The target is the molybdopterin synthase sulfur carrier subunit from a Schekmanbacteria bacterium, possibly one domain of it: MTLKILYFAAIREKLGKKSEEITAREGETVGDLMKRLSEKYEIVAQMEKTLMVAVNKEYRDNSYLLKDGDEVALIPPVSGGQ

The starting binder is a nanobody: QVQLVESGGGLVQAGGSLRLSCAASGRTDSILAYGWFRQAPGKERDIVAAIDVEDDAAYYADSVKGRFTISRDNAKNTVYLQMNSLKPEDTAVYYCNAEFKDSRTGEYLYSWGQGTQVTVSS

This is the structural model for those sequences.
Amino acid sequence: MTLKILYFAAIREKLGKKSEEITAREGETVGDLMKRLSEKYEIVAQMEKTLMVAVNKEYRDNSYLLKDGDEVALIPPVSGGQ
Amino acid sequence: QVQLVESGGGLVQAGGSLRLSCAASGRTDSILAYGWFRQAPGKERDIVAAIDVEDDAAYYADSVKGRFTISRDNAKNTVYLQMNSLKPEDTAVYYCNAEFKDSRTGEYLYSWGQGTQVTVSS
Repeated sequence: MTLKILYFAAIREKLGKKSEEITAREGETVGDLMKRLSEKYEIVAQMEKTLMVAVNKEYRDNSYLLKDGDEVALIPPVSGGQ
Repeated sequence: QVQLVESGGGLVQAGGSLRLSCAASGRTDSILAYGWFRQAPGKERDIVAAIDVEDDAAYYADSVKGRFTISRDNAKNTVYLQMNSLKPEDTAVYYCNAEFKDSRTGEYLYSWGQGTQVTVSS
């Protein structure tokens, strides 16, 4: 299946790209995808524990099952203490 | 740095609407994204919505999707949260947040407003 990854705010700025298409296996979850992206990009690995993920403009947790054509946004921690 | 001031909170009956505003000042050209968060009594501060300043791409918590809209007016350095179809569970202090890049250090930093109370009565 094919996913469109959207890079938000600090991730977009650091990577110098706004989006990317990625081929994914059937049954891949948000958590699985985040692991692969963390292996590919240092900024994603650095933020892994605090990143928010939206699928088709709705925040989802790591257990969410991805579908073909899903739009997955990686949103850096706008939150957090302090 | 970046300073944020929220306004527009208040008391409203269930089914009603409110519009929150968050005015940014200081180094507003360094802002990468705005967010709205809320903290209900006895709970942790949770994300409500976020908007990327480059293209106004917006993202929402599942609990508010279809009812709340984040937007901004770049000319006024102001971000908004339009809250429709309000429910008692939306009662919380709402905080504006901004992510910005420190031009001297390259660090990504965050600024928070003081919060504005929203109370939804049944």

Both chains are numbered sequentially, without an antibody numbering scheme. The site spans the target's L6 to K18, a stretch from M52 to R60, and the tail from A73 onward. The nanobody meets it with CDR1, CDR2, CDR3 and part of its framework. Every structure and binding outcome here is computed rather than measured. Each trial modifies the parent, meaning the best design so far.

## Trial 1

The binder's L32, in CDR1, rests on target A9, while its Y110, in CDR3, touches P77 and V78 and hydrogen-bonds to the P77 backbone. What do L32W and Y110F do?

Prediction: Affinity decreases, and no reliable pose emerges. Added bulk at 32 or the missing hydroxyl at 110 could be responsible.

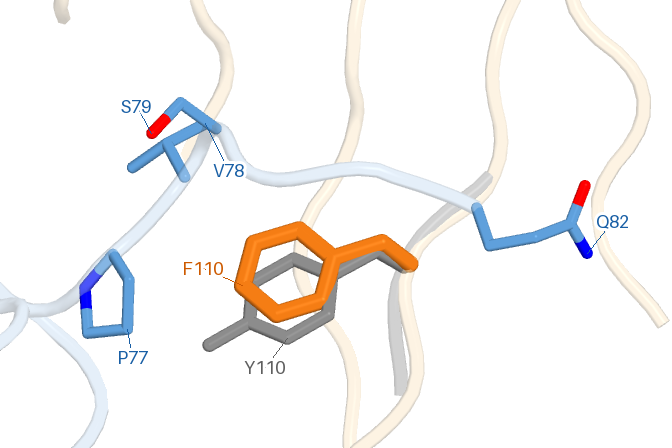
Y110F is overlaid on the parent's pose near P77 and V78, with the old side chain gray, the new one orange and target residues blue. In every panel, a dashed line is a polar contact in that particular model; the description keeps to bonds found in a majority of the models.

## Trial 2

In CDR2, D52 touches target F8, hydrogen-bonds to the A9 backbone and forms a salt bridge with R12. How does D52Q fare?

Prediction: The model cannot place this variant confidently, and affinity decreases. Glutamine is longer and neutral, so it probably cannot reproduce that network.

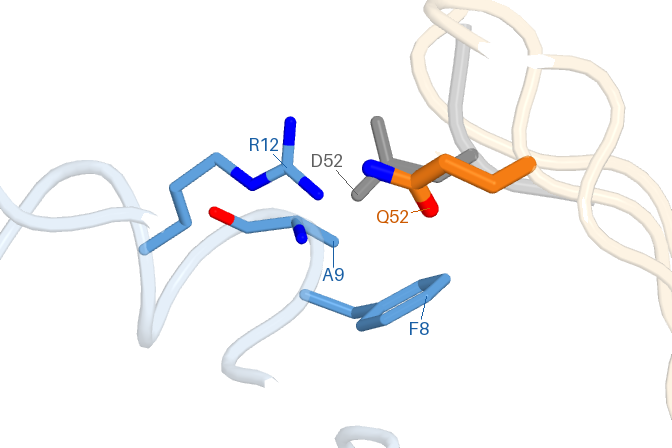
D52Q is shown with target F8, A9 and R12.

## Trial 3

Binder E54 pairs with target R12, and binder Y59 lies against target F8, A54, K57, Y59, A73 and I75. What follows from the CDR2 swaps E54Y and Y59M?

Prediction: Affinity increases, making this the new parent. Y54 lies against R12 and K18, and M59 keeps the tyrosine's partners except I75. Flexible methionine may suit this largely nonpolar patch, though either swap could explain the gain.

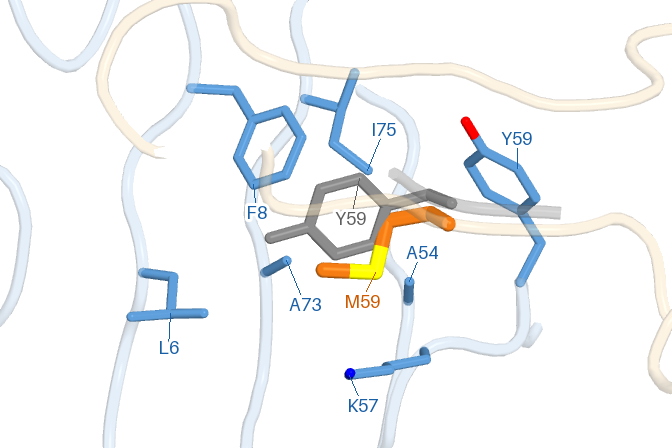
Y59M is shown among target F8, A54, K57, Y59, A73 and I75.

## Trial 4

Binder L32 now touches target A9 and E13. What about L32Q?

Prediction: Affinity decreases. Q32 keeps A9 but loses E13, suggesting that leucine's nonpolar branch fits this helix edge better than an amide.

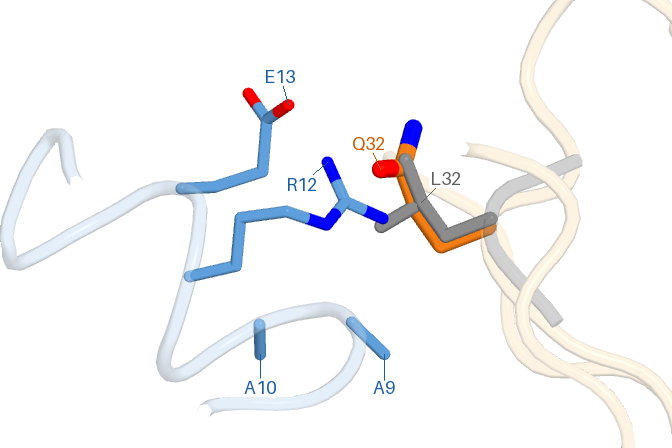
L32Q is shown beside target A9 and E13.

## Trial 5

Binder Y110 hydrogen-bonds to the target's P77 backbone and leans on V78. What does Y110W bring?

Prediction: An increase in affinity, so the swap is kept. W110 covers P77, V78 and Q82, and binder L32 gains a backbone hydrogen bond to R12. The broader ring probably makes up for the lost hydroxyl.

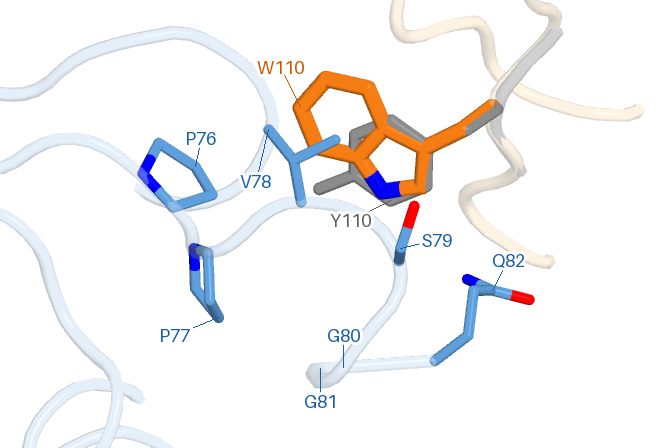
Y110W is shown along target P77, V78 and Q82.

## Trial 6

Binder Y54 touches target R12 and K18, D55 pairs with K18, A58 grazes K57, and W110 covers P77, V78 and Q82. How do Y54G, D55N, A58I and W110H fare together?

Prediction: Affinity increases, and all four carry forward. The G54 backbone hydrogen-bonds to K18, N55 bonds to the Y7 and K18 backbones, and I58 rests on K57. H110 keeps only V78, and the salt bridges to K18 disappear. A closer CDR2 fit may outweigh these losses, but no swap can be credited alone.

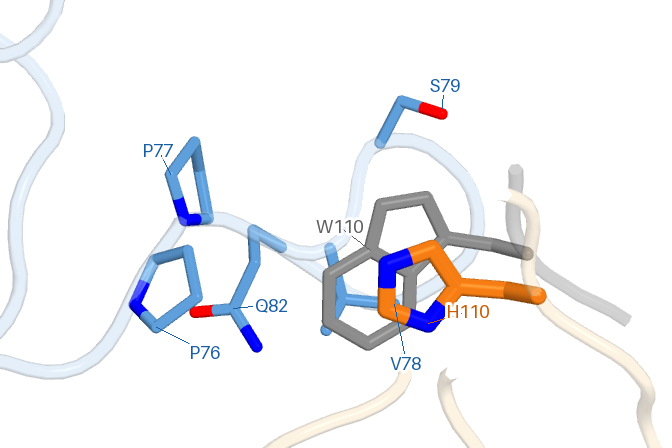
W110H is shown near target P77, V78 and Q82.

## Trial 7

Binder I58 rests on target K57, and M59 on target A54, Y59 and I75. What happens with I58A and M59Y?

Prediction: Affinity decreases sharply. The new tyrosine hydrogen-bonds to target Y59, but A58 hardly reaches K57 and binder N55 loses its bond to the K18 backbone. The pair may unsettle CDR2.

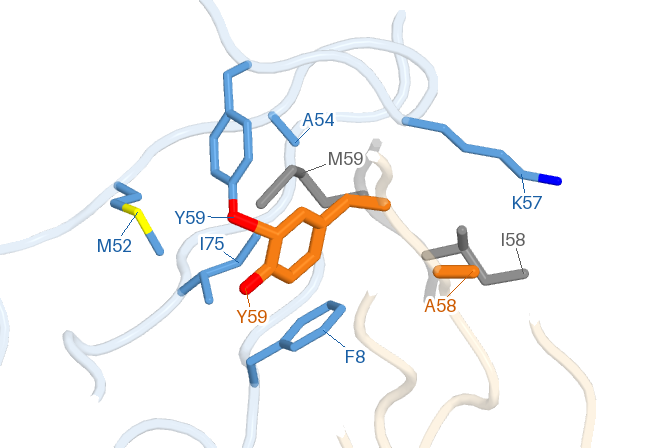
M59Y and I58A are shown near target F8, K57, Y59 and I75.

## Trial 8

Binder N55 bonds to the target's Y7 and K18 backbones, and A57 sits against L6 and F8. Where do N55M and A57E lead?

Prediction: To a large decrease in affinity. M55 touches L6, Y7, F8 and K18 but cannot make the amide's hydrogen bonds. E57 pairs with target K57, yet also approaches the like-charged E71. Either drawback could matter.

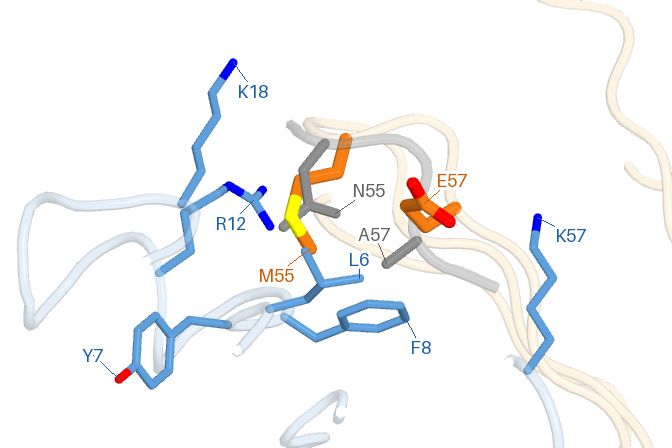
N55M and A57E are shown near target L6, Y7, F8, K18 and K57.

## Trial 9

In CDR2, I51 only brushes target F8, and the G54 backbone bonds to K18. How do I51P and G54D fare?

Prediction: Affinity decreases steeply, with no dependable pose. Proline removes a backbone hydrogen-bond donor and aspartate is less flexible than glycine, so either might distort the loop.

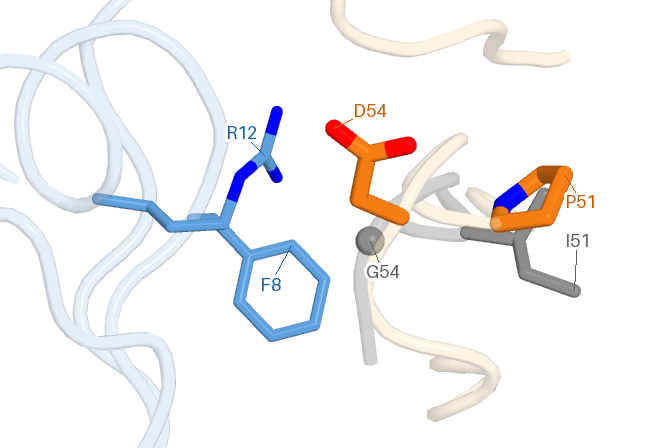
G54D and I51P are shown with target F8 and R12.

## Trial 10

Binder G54 bonds to target K18, and M59 contacts target A54, Y59 and I75. What do G54E and M59Y do?

Prediction: Restoring these starting residues decreases affinity. E54 touches R12 but gives up the K18 bond, and the tyrosine trades target A54 for M52. The reshaped loop may accommodate them less well.

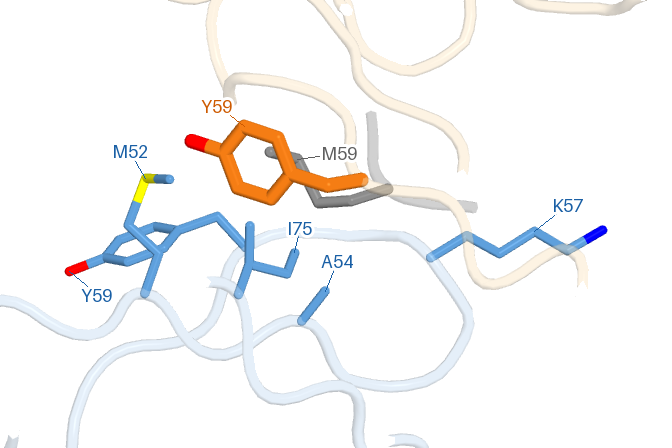
M59Y is shown with target M52, A54, Y59 and I75.

## Trial 11

A50 in CDR2 and K101 in CDR3 barely reach target F8 and E13, respectively. What comes of A50G and K101R?

Prediction: Affinity decreases. Both positions remain marginal, and framework W112 loses target G81. The contacts offer little explanation.

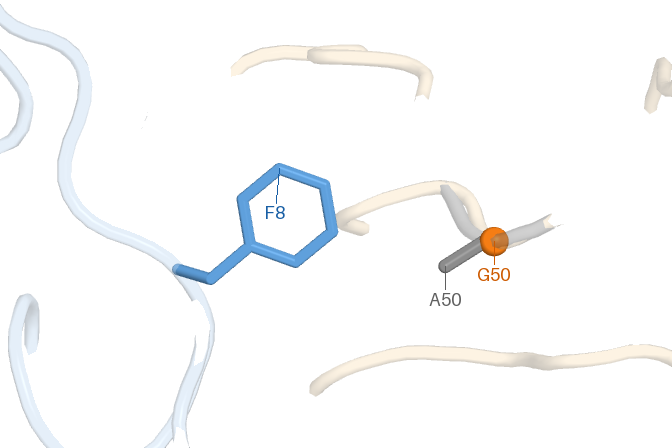
A50G is shown beside target F8.

## Trial 12

Binder A57 touches target L6 and F8, I58 touches K57, M59 touches A54, Y59 and I75, and H110 touches V78. How do A57S, I58T, M59Y and H110N fare?

Prediction: The decrease in affinity is large. The tyrosine reaches more partners and N110 keeps V78, but S57 and T58 hardly engage. Binder G54 and N55 lose their bonds to K18 and Y7, respectively, suggesting a poorer CDR2 fit.

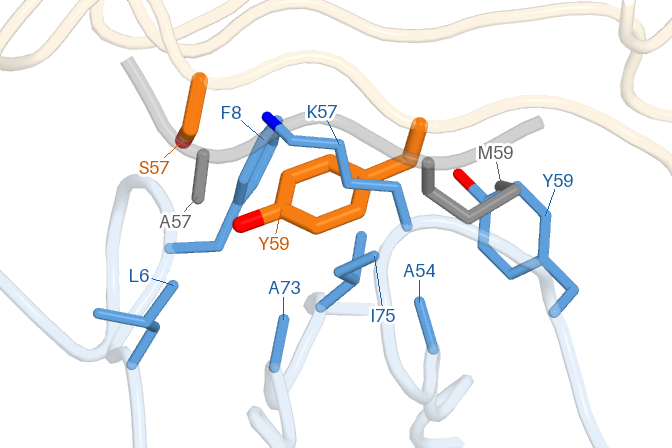
M59Y and A57S are shown near target L6, F8, A54, K57 and Y59.

## Trial 13

Binder D52 still engages target F8, A9 and R12. What is the effect of D52W?

Prediction: Affinity decreases greatly, and the pose becomes uncertain. As with glutamine, the charge is gone and the side chain is larger, so this spot seems to need a compact acid.

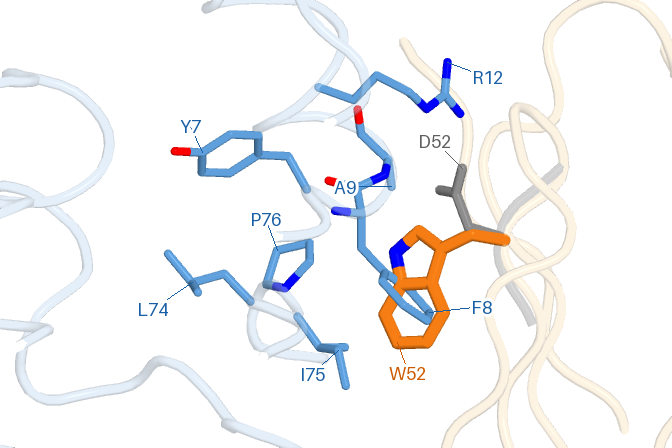
D52W is overlaid on the parent's pose near target F8, A9 and R12.

## Trial 14

Binder A57 sits on target L6 and F8, and E99 in CDR3 touches A9. What about A57Q and E99D?

Prediction: Affinity decreases markedly. Q57 keeps both partners, but binder N55 loses its K18 bond and I58 loses K57. The shorter D99 scarcely reaches A9. Crowding at 57, reduced reach at 99, or both may be responsible.

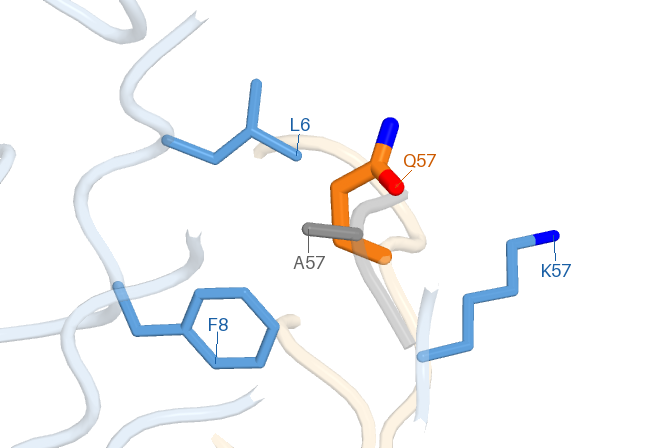
A57Q is shown with target L6, F8 and K57.

## Trial 15

Binder N55 bonds to target Y7 and K18, I58 touches K57, E99 touches A9, and Y108 in CDR3 covers A10, E13 and K14. What follows from N55V, I58E, E99F and Y108L?

Prediction: A steep decrease in affinity. V55 makes packing contacts in place of hydrogen bonds, F99 finds no stable partner, and L108 only skims A10. E58 forms a salt bridge with K57, which apparently cannot offset the losses.

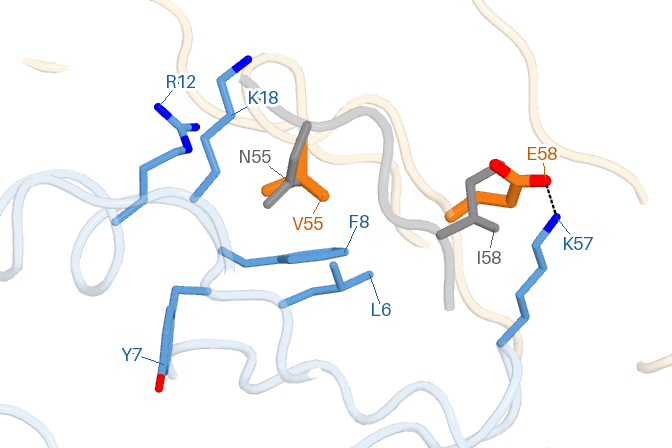
N55V and I58E are shown near target L6, F8, K18 and K57.

## Trial 16

Binder I58 leans on target K57. How does I58P fare?

Prediction: Affinity is essentially unchanged, and the parent stays. P58 also rests on K57, while neighboring contacts reshuffle. Either nonpolar side chain can probably lie against the lysine's hydrocarbon stem.

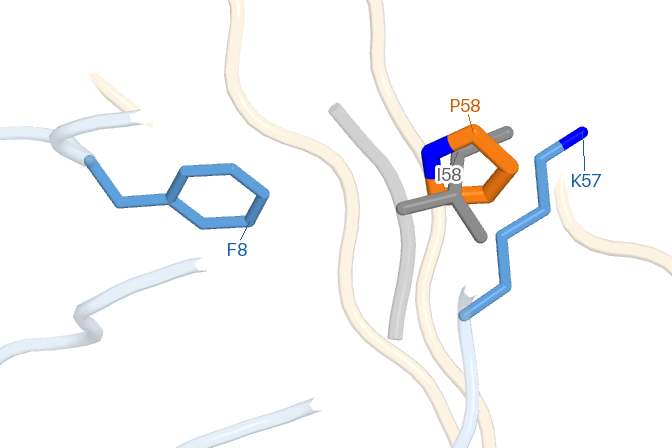
I58P is shown with target F8 and K57.

## Trial 17

V53 in CDR2 just grazes target R12, and S103 in CDR3 has no lasting target contact. What do V53L and S103Y do?

Prediction: Affinity increases, and both are kept. Neither residue engages the target more than before, while binder A50 gains F8 and W112 loses G81. The contacts leave the gain largely unexplained.

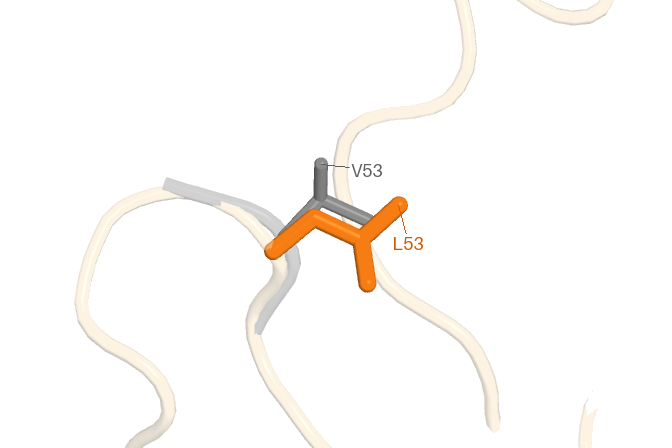
V53L is shown with no target residue near enough to draw.

## What the predictions favor

The best design comes from trial 17: QVQLVESGGGLVQAGGSLRLSCAASGRTDSILAYGWFRQAPGKERDIVAAIDLGNDAIMYADSVKGRFTISRDNAKNTVYLQMNSLKPEDTAVYYCNAEFKDYRTGEYLHSWGQGTQVTVSS

It carries V53L, E54G, D55N, A58I, Y59M, S103Y and Y110H. Its predicted affinity is far higher than the start's, and its modelled interface is moderately confident.

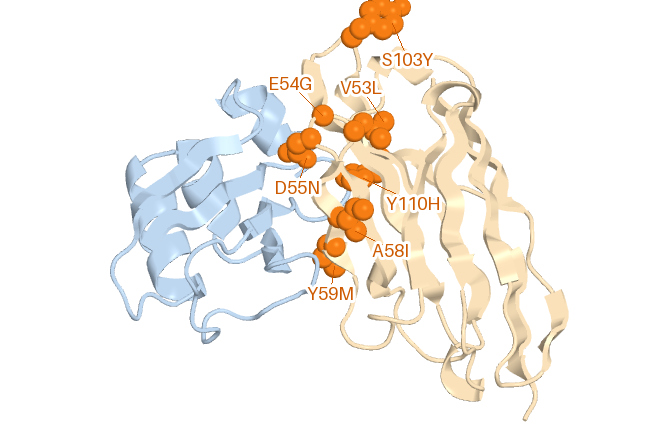
The final complex shows the target in pale blue, the binder in pale orange and the changed side chains as orange spheres.

The predictions favor a CDR2 fitted closely around target F8. The clearest preference is for aspartate at binder 52, which engages F8, the A9 backbone and R12. Grouped swaps give more tentative support to glycine at 54, asparagine at 55 for backbone hydrogen bonds, alanine at 57 against L6 and F8, and methionine at 59 against target A54, Y59 and I75. Position 58 accepts isoleucine or proline beside target K57.

At the helix, the favored designs keep binder L32 on A9 and E13, E99 near A9 and A10, and Y108 across A10, E13 and K14. Target V78 meets framework F37 and W112 along with a ring at 110, where tryptophan outdoes tyrosine and histidine serves in the best design. Framework I47, Y60 and K65 also contact the target's M52 to R60 stretch, but are untested.

The predictions argue against glutamine at 32 and larger neutral residues at 52. Combinations that put nonpolar residues at 55, polar residues at 57 or tyrosine back at 59 also lose predicted affinity, even when they add contacts or a salt bridge.